# Nanobody variants against a DUF465 domain-containing protein

Target, a DUF465 domain-containing protein from Rhodobacterales: MWRTLPMAEMMHEIADDFPEFADKLTTMREADTGFAEKLAEYDLLNKKVIEAETREKPTHHFREEALKKKRALLKDEIYTVLSA

Starting nanobody: QVQLQESGGGLVQAGGSLRLSCTTSGFTSSIYLMSWFRQAPGEEREFVGAINAAGGATDYADSVKGRFTISRDNAKNTFYLQMNSLKTEDTAVYYCAAIVITPSSLTPDDDYDYWGQGTQVTVSS

Predicted complex (target, then binder):
């Protein structure tokens, strides 16, 4: 089954995925320009995934799959920074 | 430097066949998705087909299904588009485009991470 709804049904800020880092995420977004840019990249990518999943801006299913994988890797990168 | 280079375009008669190549170089990560697109003069770029990771799954636009086949030769770092039963409507510049999945962040607003320069295919009646 290549169709999935997990990110579309969540439709929430990345902070909801990392409740244990909520304060640090807020602080670093304001204090670290590079980290803020990484969060902005995540937000843009998440929007593209949601648009593809909801068919608001349809794309080829392989492209949708690739976007979801990029989002997962970027989330892992953000976690690595938060947990350092 | 990461590069995609198309080759194999040319003039062919309707009903004929042609094989395009997309040679890859400079990639430090595995290509997750390789797609072929085409663009005729005055028209929007059109998806032709794609092959995903490990070279196992392919998909094609309805207009080319059954006539076009995408394959990969990892030893030569090359992807192929085999075009059979060509029609005059297949006349276009053909592009290959790649997505890589890396630990670093993606570039915003790009549909694909890398594009080739294109190769002309002209199908005469």
């Amino acid at each position: 089954m290549w169709r999935t709804l997990p990110m579309a049904e969540m439709m929430h800020e990345i902070a909801d995925d990392f409740p244990e880092f909520a304060d640090k995420l807020t602080t670093m977004r304001e204090a670290d320009t590079g980290f803020a840019e990484k969060l902005a990249e995540y937000d843009l990518l998440n929007k593209k995934v949601i648009e593809a999943e909801t068919r608001e801006k349809p794309t080829h299913h392989f492209r949708e799959e690739a976007l979801k994988k990029k989002r997962a890797l970027l989330k892992d990168e953000i976690y690595t920074v938060l947990s350092a | 430097q990461v590069q995609l280079q198309e080759s194999g375009g040319g003039l062919v008669q309707a009903g004929g066949s042609l094989r395009l190549s997309c040679t890859t170089s400079g990639f430090t990560s595995s290509i997750y998705l390789m797609s072929w697109f085409r663009q005729a003069p005055g028209e929007e770029r059109e998806f032709v087909g794609a092959i995903n990771a490990a070279g196992g799954a392919t998909d094609y636009a309805d207009s080319v299904k059954g006539r076009f086949t995408i394959s990969r030769d990892n030893a030569k770092n090359t992807f192929y588009l085999q075009m059979n039963s060509l029609k005059t409507e297949d006349t276009a510049v053909y592009y290959c485009a790649a997505i890589v999945i890396t630990p670093s962040s993606l570039t915003p607003d790009d549909d694909y991470d890398y594009w080739g320069q294109g190769t002309q295919v002209t199908v005469s009646s």

The site was mostly helical and rich in basic residues. Binder Leu33, Ala50, Asn52, Ala57 and Asp59 surrounded target Phe62, while binder Phe47 and Asp59 met His60 in a target loop. CDR1 and CDR3 lay against target Ala66 and Lys69, and CDR3 also reached target Arg63, Lys70 and Glu77. Numbering is sequential along each chain and follows no antibody scheme. All structures and outcomes were computed, and none was measured at the bench.

Variant 1. The CDR3 substitution p.Asp113Trp sharply decreased predicted affinity. The aspartate had formed a salt bridge with target Lys70, which a neutral indole cannot replace. The variant could not be placed reliably on the target, so its new contacts were unknown, and the starting design remained the running best.

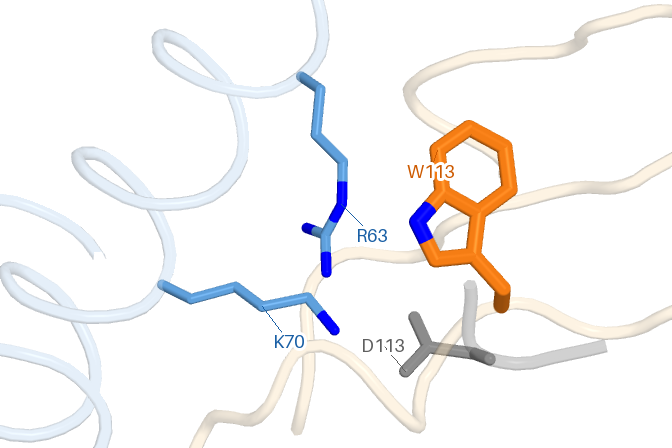
Close-up of p.Asp113Trp laid onto the earlier pose, with the old side chain gray, the new one orange, and target Arg63 and Lys70 blue. In every panel, a dashed line is a polar contact in that particular model; the discussion ignores those that don't recur across predictions.

Variant 2. With p.Asp110Ser in CDR3, predicted binding was improved, and this became the running best. The aspartate's backbone hydrogen bond with target Arg63 gave way to a glancing contact with target Lys48. At target Lys70, a backbone hydrogen bond from binder Thr102 replaced packing by binder Ile101. These exchanges did not clearly explain the gain.

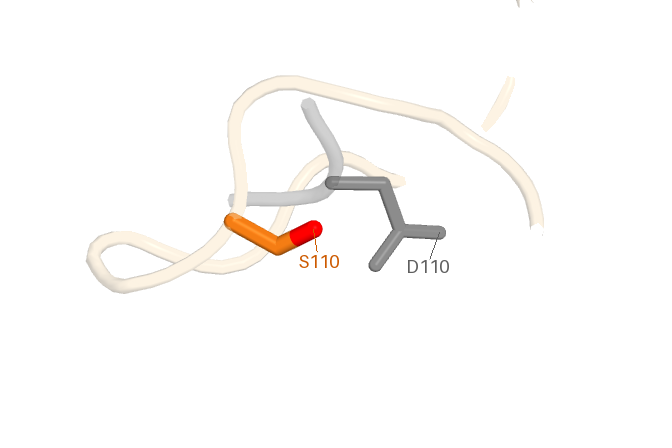
Close-up of p.Asp110Ser, with no target residue near enough to draw.

Variant 3. The CDR2 variant p.Ala57Tyr was predicted to bind worse and was set aside. Both side chains rested on target Phe62, so the ring found no new partner. Binder Thr107 gained a backbone hydrogen bond with target Lys48, but those with target Arg63 and Lys70 disappeared, and binder Asp59 left Phe62. The rigid ring may have displaced its neighbors.

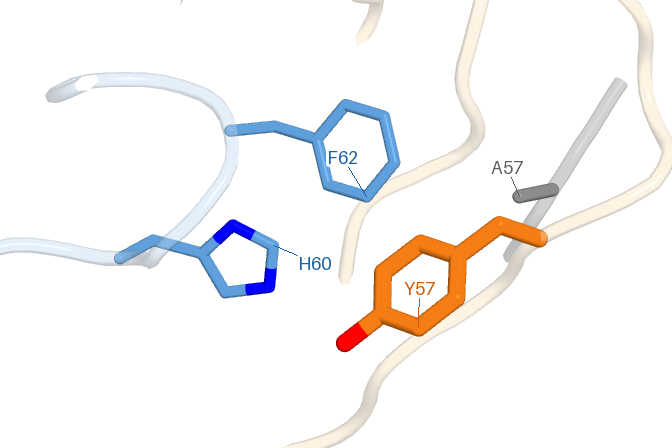
Close-up of p.Ala57Tyr with target His60 and Phe62.

Variant 4. Predicted affinity decreased with p.Asp111Tyr in CDR3. In the running best, the aspartate held target Arg63 through a salt bridge, packing and a backbone hydrogen bond. Tyrosine spread across target Lys48, Arg63 and Leu67 but kept neither polar interaction. Broader packing apparently did not compensate for the lost charge pair.

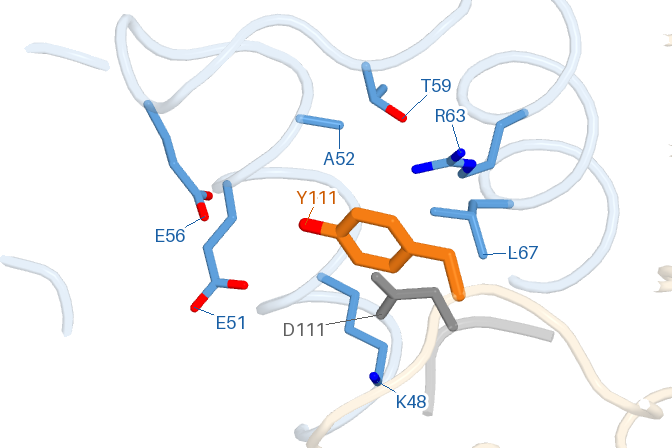
Close-up of p.Asp111Tyr among target residues including Lys48, Arg63 and Leu67.

Variant 5. Combining p.Asn52Trp in CDR2 with p.Ile99Gln in CDR3 greatly reduced predicted binding. The asparagine had lain against target Phe62, and the isoleucine against target Ala66 and Lys70. No dependable pose emerged. Crowding by tryptophan or burial of a polar glutamine was plausible, but the two effects could not be separated.

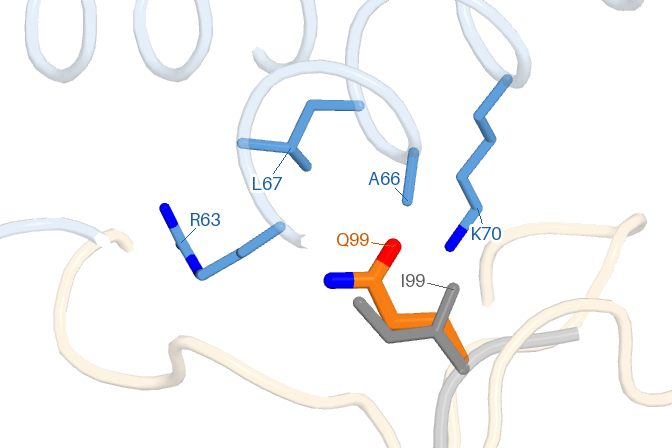
Close-up of p.Ile99Gln with target Arg63, Ala66, Leu67 and Lys70.

Variant 6. The substitution p.Asp59Leu in CDR2 lowered predicted affinity. Aspartate had hydrogen-bonded to target His60 and packed against it and Phe62. Leucine stayed on Phe62 but traded His60 for target Pro58 and Thr59. Since CDR3 meanwhile gained contacts with target Glu41 and Lys48, losing the polar link to the histidine was the likely cost.

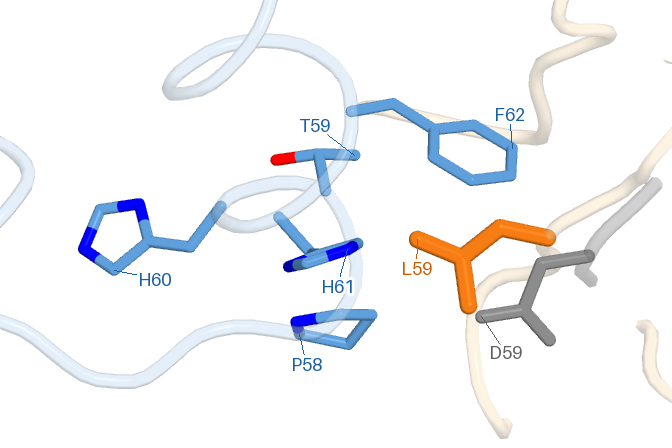
Close-up of p.Asp59Leu with target Pro58 through Phe62.

Variant 7. Predicted affinity increased with p.Tyr32Leu in CDR1, which was carried forward alongside Ser110. Leucine gave up the tyrosine's hydrogen bond to target Glu65, kept its packing against Ala66 and Lys69, and added Lys70. Binder Leu33 and Ile99 reached target Ala66 and Leu67, respectively, suggesting that the smaller aliphatic residue let the loops settle closer to the helix. Binder Thr107 gained a backbone hydrogen bond with target Lys48, while binder Thr102 lost its bond with Lys70.

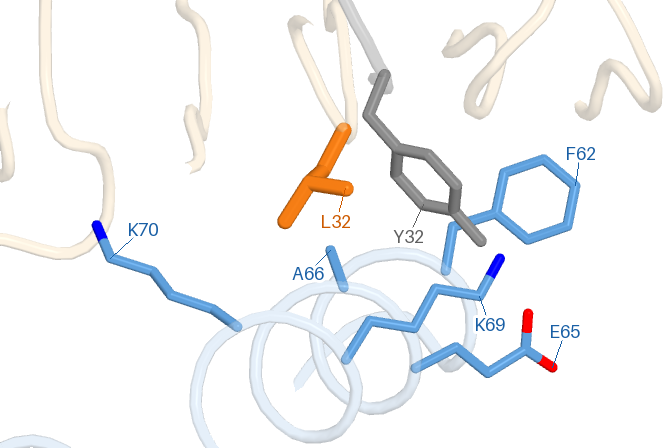
Close-up of p.Tyr32Leu with target Phe62, Glu65, Ala66, Lys69 and Lys70.

Variant 8. With p.Leu106Trp in CDR3, the nanobody was predicted to bind worse. Leucine had lain against target Lys48, whereas tryptophan sat on target Glu41 and Leu44. The recently gained packing of binder Leu33 and Ile99 disappeared, as did a hydrogen bond from binder Ser104 to target Lys70. Accommodating the indole probably shifted the binder.

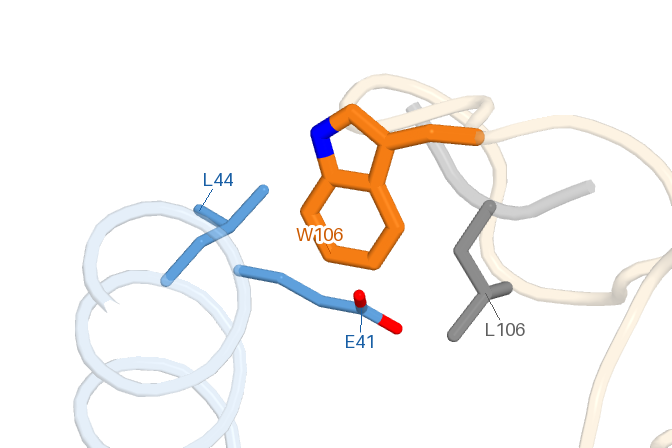
Close-up of p.Leu106Trp with target Glu41 and Leu44, the old binder laid onto the new pose.

Variant 9. The CDR3 pair p.Ser110Tyr and p.Asp111Leu caused a large decrease in predicted affinity. Tyrosine packed against target Lys48 and Glu51 and hydrogen-bonded to the latter, but binder positions 107 and 110 lost their backbone bonds with Lys48. Leucine kept only a backbone bond with target Arg63. Losing that salt bridge echoed variant 4, although neither substitution was tested alone.

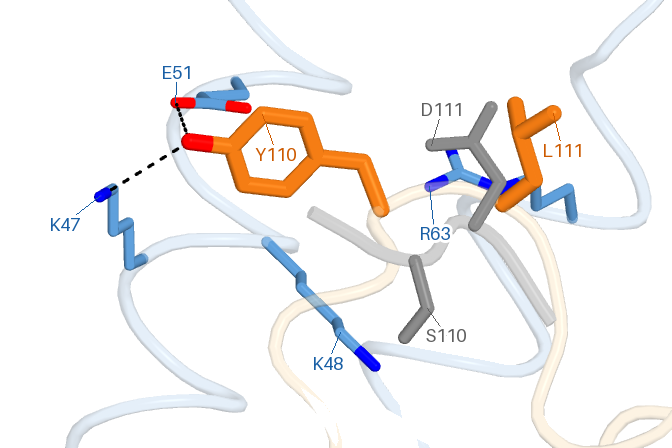
Close-up of p.Ser110Tyr and p.Asp111Leu with target Lys47, Lys48, Glu51 and Arg63, the old binder laid onto the new pose.

Variant 10. Together, p.Ile101Ala and p.Ser105Gly in CDR3 improved predicted binding, and both entered the running best. Isoleucine had packed against target Leu73, while alanine only grazed it and Lys70. Neither residue at binder position 105 contacted the target consistently. Target Lys70 gained packing from binder Leu106 and lost its hydrogen bond with binder Ser104. Smaller residues may have eased the loop's fit, but neither could be credited individually.

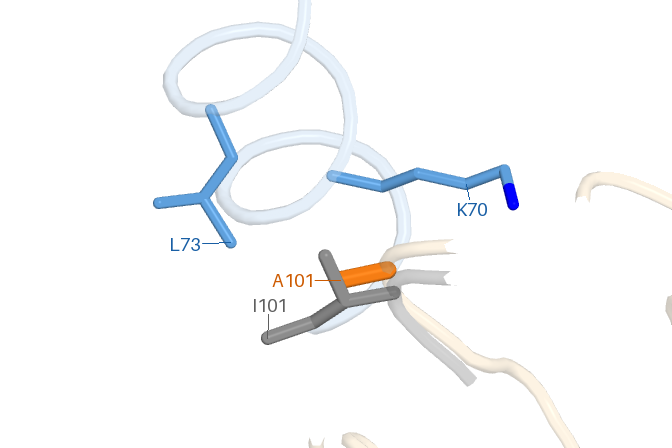
Close-up of p.Ile101Ala with target Lys70 and Leu73.

Variant 11. Predicted binding was essentially unchanged by p.Ala57Met in CDR2, and alanine was retained. Both residues only brushed target Phe62. Unlike the earlier tyrosine, flexible methionine could presumably find room without disturbing the interface.

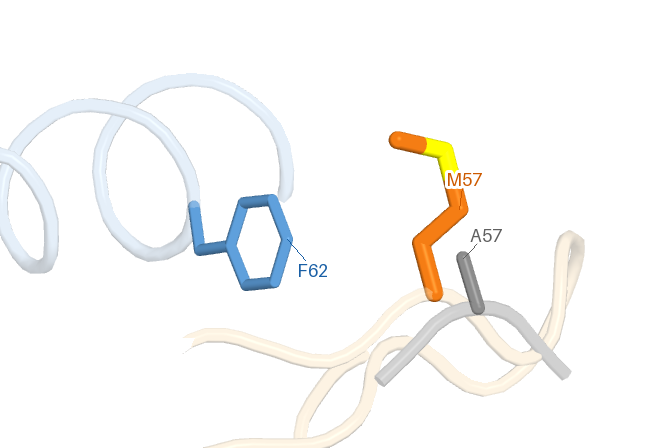
Close-up of p.Ala57Met with target Phe62.

Variant 12. The CDR3 variant p.Thr107Asp was predicted to bind far worse. Its backbone hydrogen bond with target Lys48 survived, but binder Ile99 left target Arg63 and Leu67, and binder Leu33 left target Ala66. Neighboring Leu106 picked up target Glu41 and Leu44. The carboxylate may have rearranged the loop, and it formed no salt bridge despite the nearby lysine.

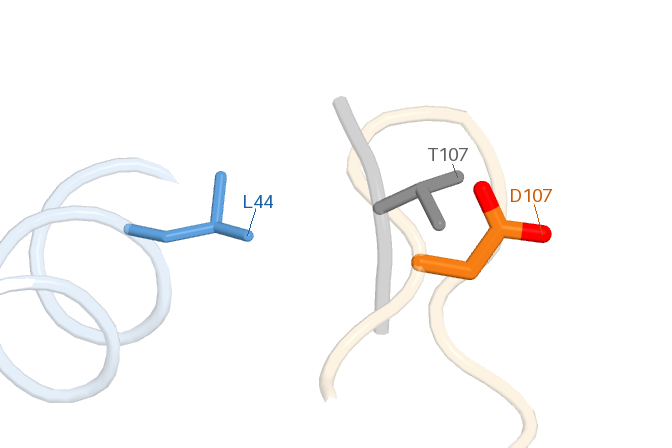
Close-up of p.Thr107Asp with target Leu44.

Variant 13. Predicted affinity fell steeply with p.Val100Thr in CDR3. Both residues made a backbone hydrogen bond with target Lys70. The loop gained contacts with target Leu45, Lys70 and Leu74, but binder Ile99 came away from target Arg63 and Leu67, and binder Asp111 lost its backbone bond with Arg63. Because the swap replaced just a methyl with a hydroxyl, valine's nonpolar character probably supported the loop's shape.

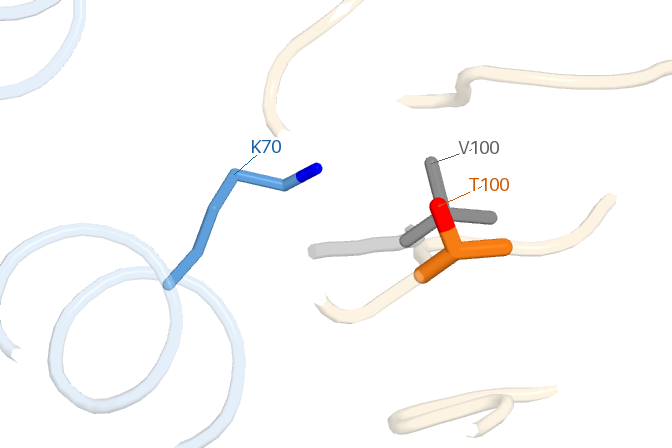
Close-up of p.Val100Thr with target Lys70.

Variant 14. With p.Leu32Ile in CDR1 and p.Thr107Asn in CDR3, predicted binding was much reduced. Isoleucine kept target Lys69 but exchanged Lys70 for Ala66, while asparagine preserved the backbone bond with target Lys48. Binder Ile99 again lost target Arg63 and Leu67, and binder Val100 lost its bond with Lys70. Altered branching at either position could have been responsible.

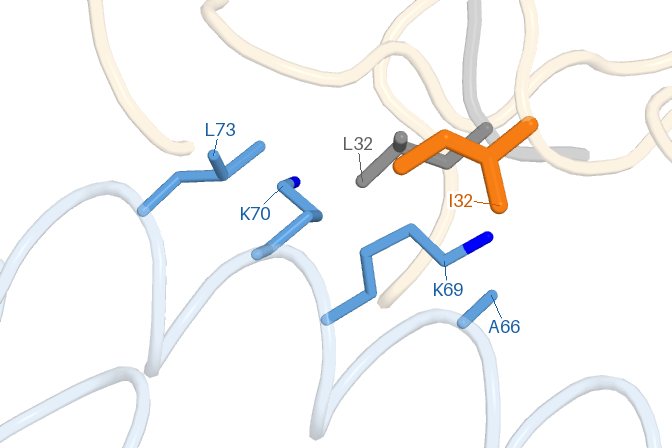
Close-up of p.Leu32Ile with target Ala66, Lys69, Lys70 and Leu73.

Variant 15. Applied to the current running best, p.Asp113Trp decreased predicted affinity. This time a pose was obtained, with the indole against target Arg63 and the salt bridge to target Lys70 gone. Binder Tyr112 reached target Leu45 and Lys48, while binder Leu106 and Thr107 released Lys48. The new packing seemed a poor exchange for the charge pair.

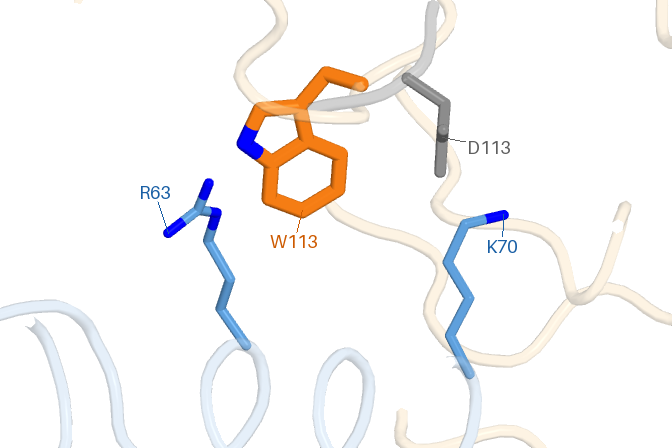
Close-up of p.Asp113Trp with target Arg63 and Lys70.

Variant 16. The substitution p.Ser104Asp in CDR3 reduced predicted binding. Serine had rested against target Glu41, but aspartate made no lasting contact, possibly because the two acids repelled each other. Binder Leu106 moved from target Lys48 to Glu41 and Leu44, and binder Ile99 and Val100 lost their respective contacts with target Leu67 and Lys70.

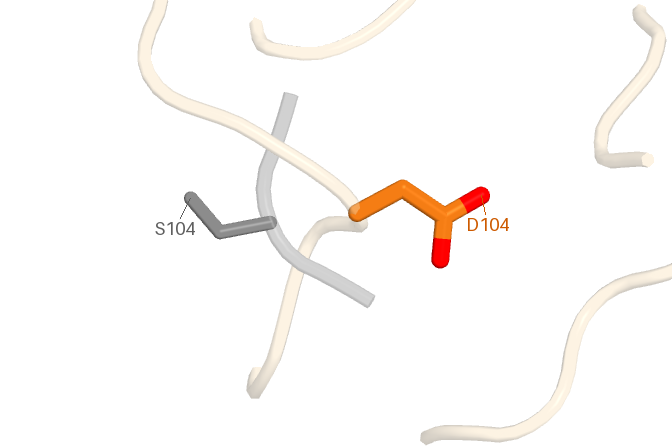
Close-up of p.Ser104Asp, the old binder laid onto the new pose, with no target residue near enough to draw.

Variant 17. Carrying p.Asp113Asn in CDR3, the nanobody was predicted to bind much worse. The similarly sized amide hydrogen-bonded to target Lys70 but could not form a salt bridge. Despite some new contacts elsewhere, binder Leu32, Leu33 and Ile99 lost packing against target Lys70, Ala66 and Arg63, respectively. Taken with the tryptophan variants, this suggested that the negative charge itself mattered.

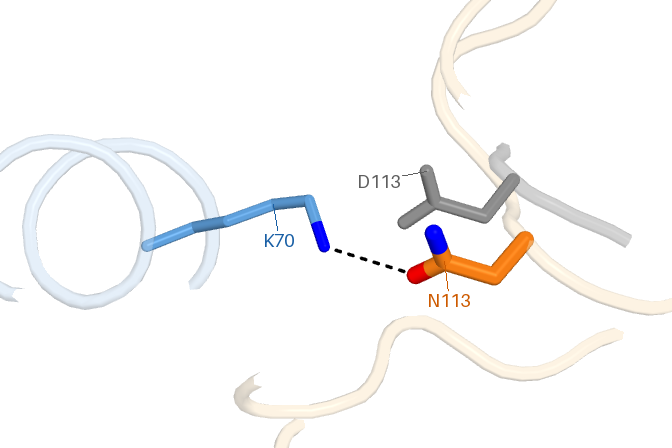
Close-up of p.Asp113Asn with target Lys70.

The best design overall was variant 10, carrying p.Tyr32Leu, p.Ile101Ala, p.Ser105Gly and p.Asp110Ser. Its interface was modelled with confidence, and it was predicted to bind far better than the start.

Final nanobody: QVQLQESGGGLVQAGGSLRLSCTTSGFTSSILLMSWFRQAPGEEREFVGAINAAGGATDYADSVKGRFTISRDNAKNTFYLQMNSLKTEDTAVYYCAAIVATPSGLTPDSDYDYWGQGTQVTVSS

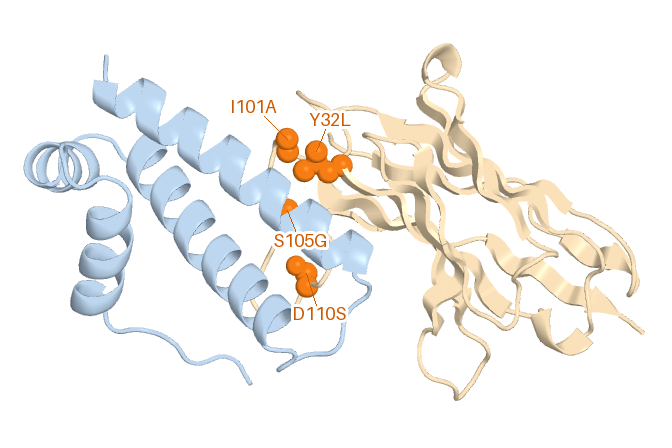
The whole final complex, with the target pale blue, the binder pale orange, and side chains differing from the start as orange spheres.

For this target, the predictions favored aspartates at binder positions 111 and 113, paired with target Arg63 and Lys70, and at position 59, hydrogen-bonded to target His60 beside binder Phe47. They favored aliphatic packing by binder Leu32, Leu33 and Ile99 along the target helix from Phe62 to Lys70. In CDR3, Leu106 packed against target Lys48, Thr107, Pro108 and Ser110 held it through backbone hydrogen bonds, and the loop fared best with nonpolar Val100 and the small pair Ala101 and Gly105. The predictions argued against removing those three aspartates, placing aspartate at binder positions 104, 107 or 110, or introducing large aromatics at positions 57, 106, 111 or 113.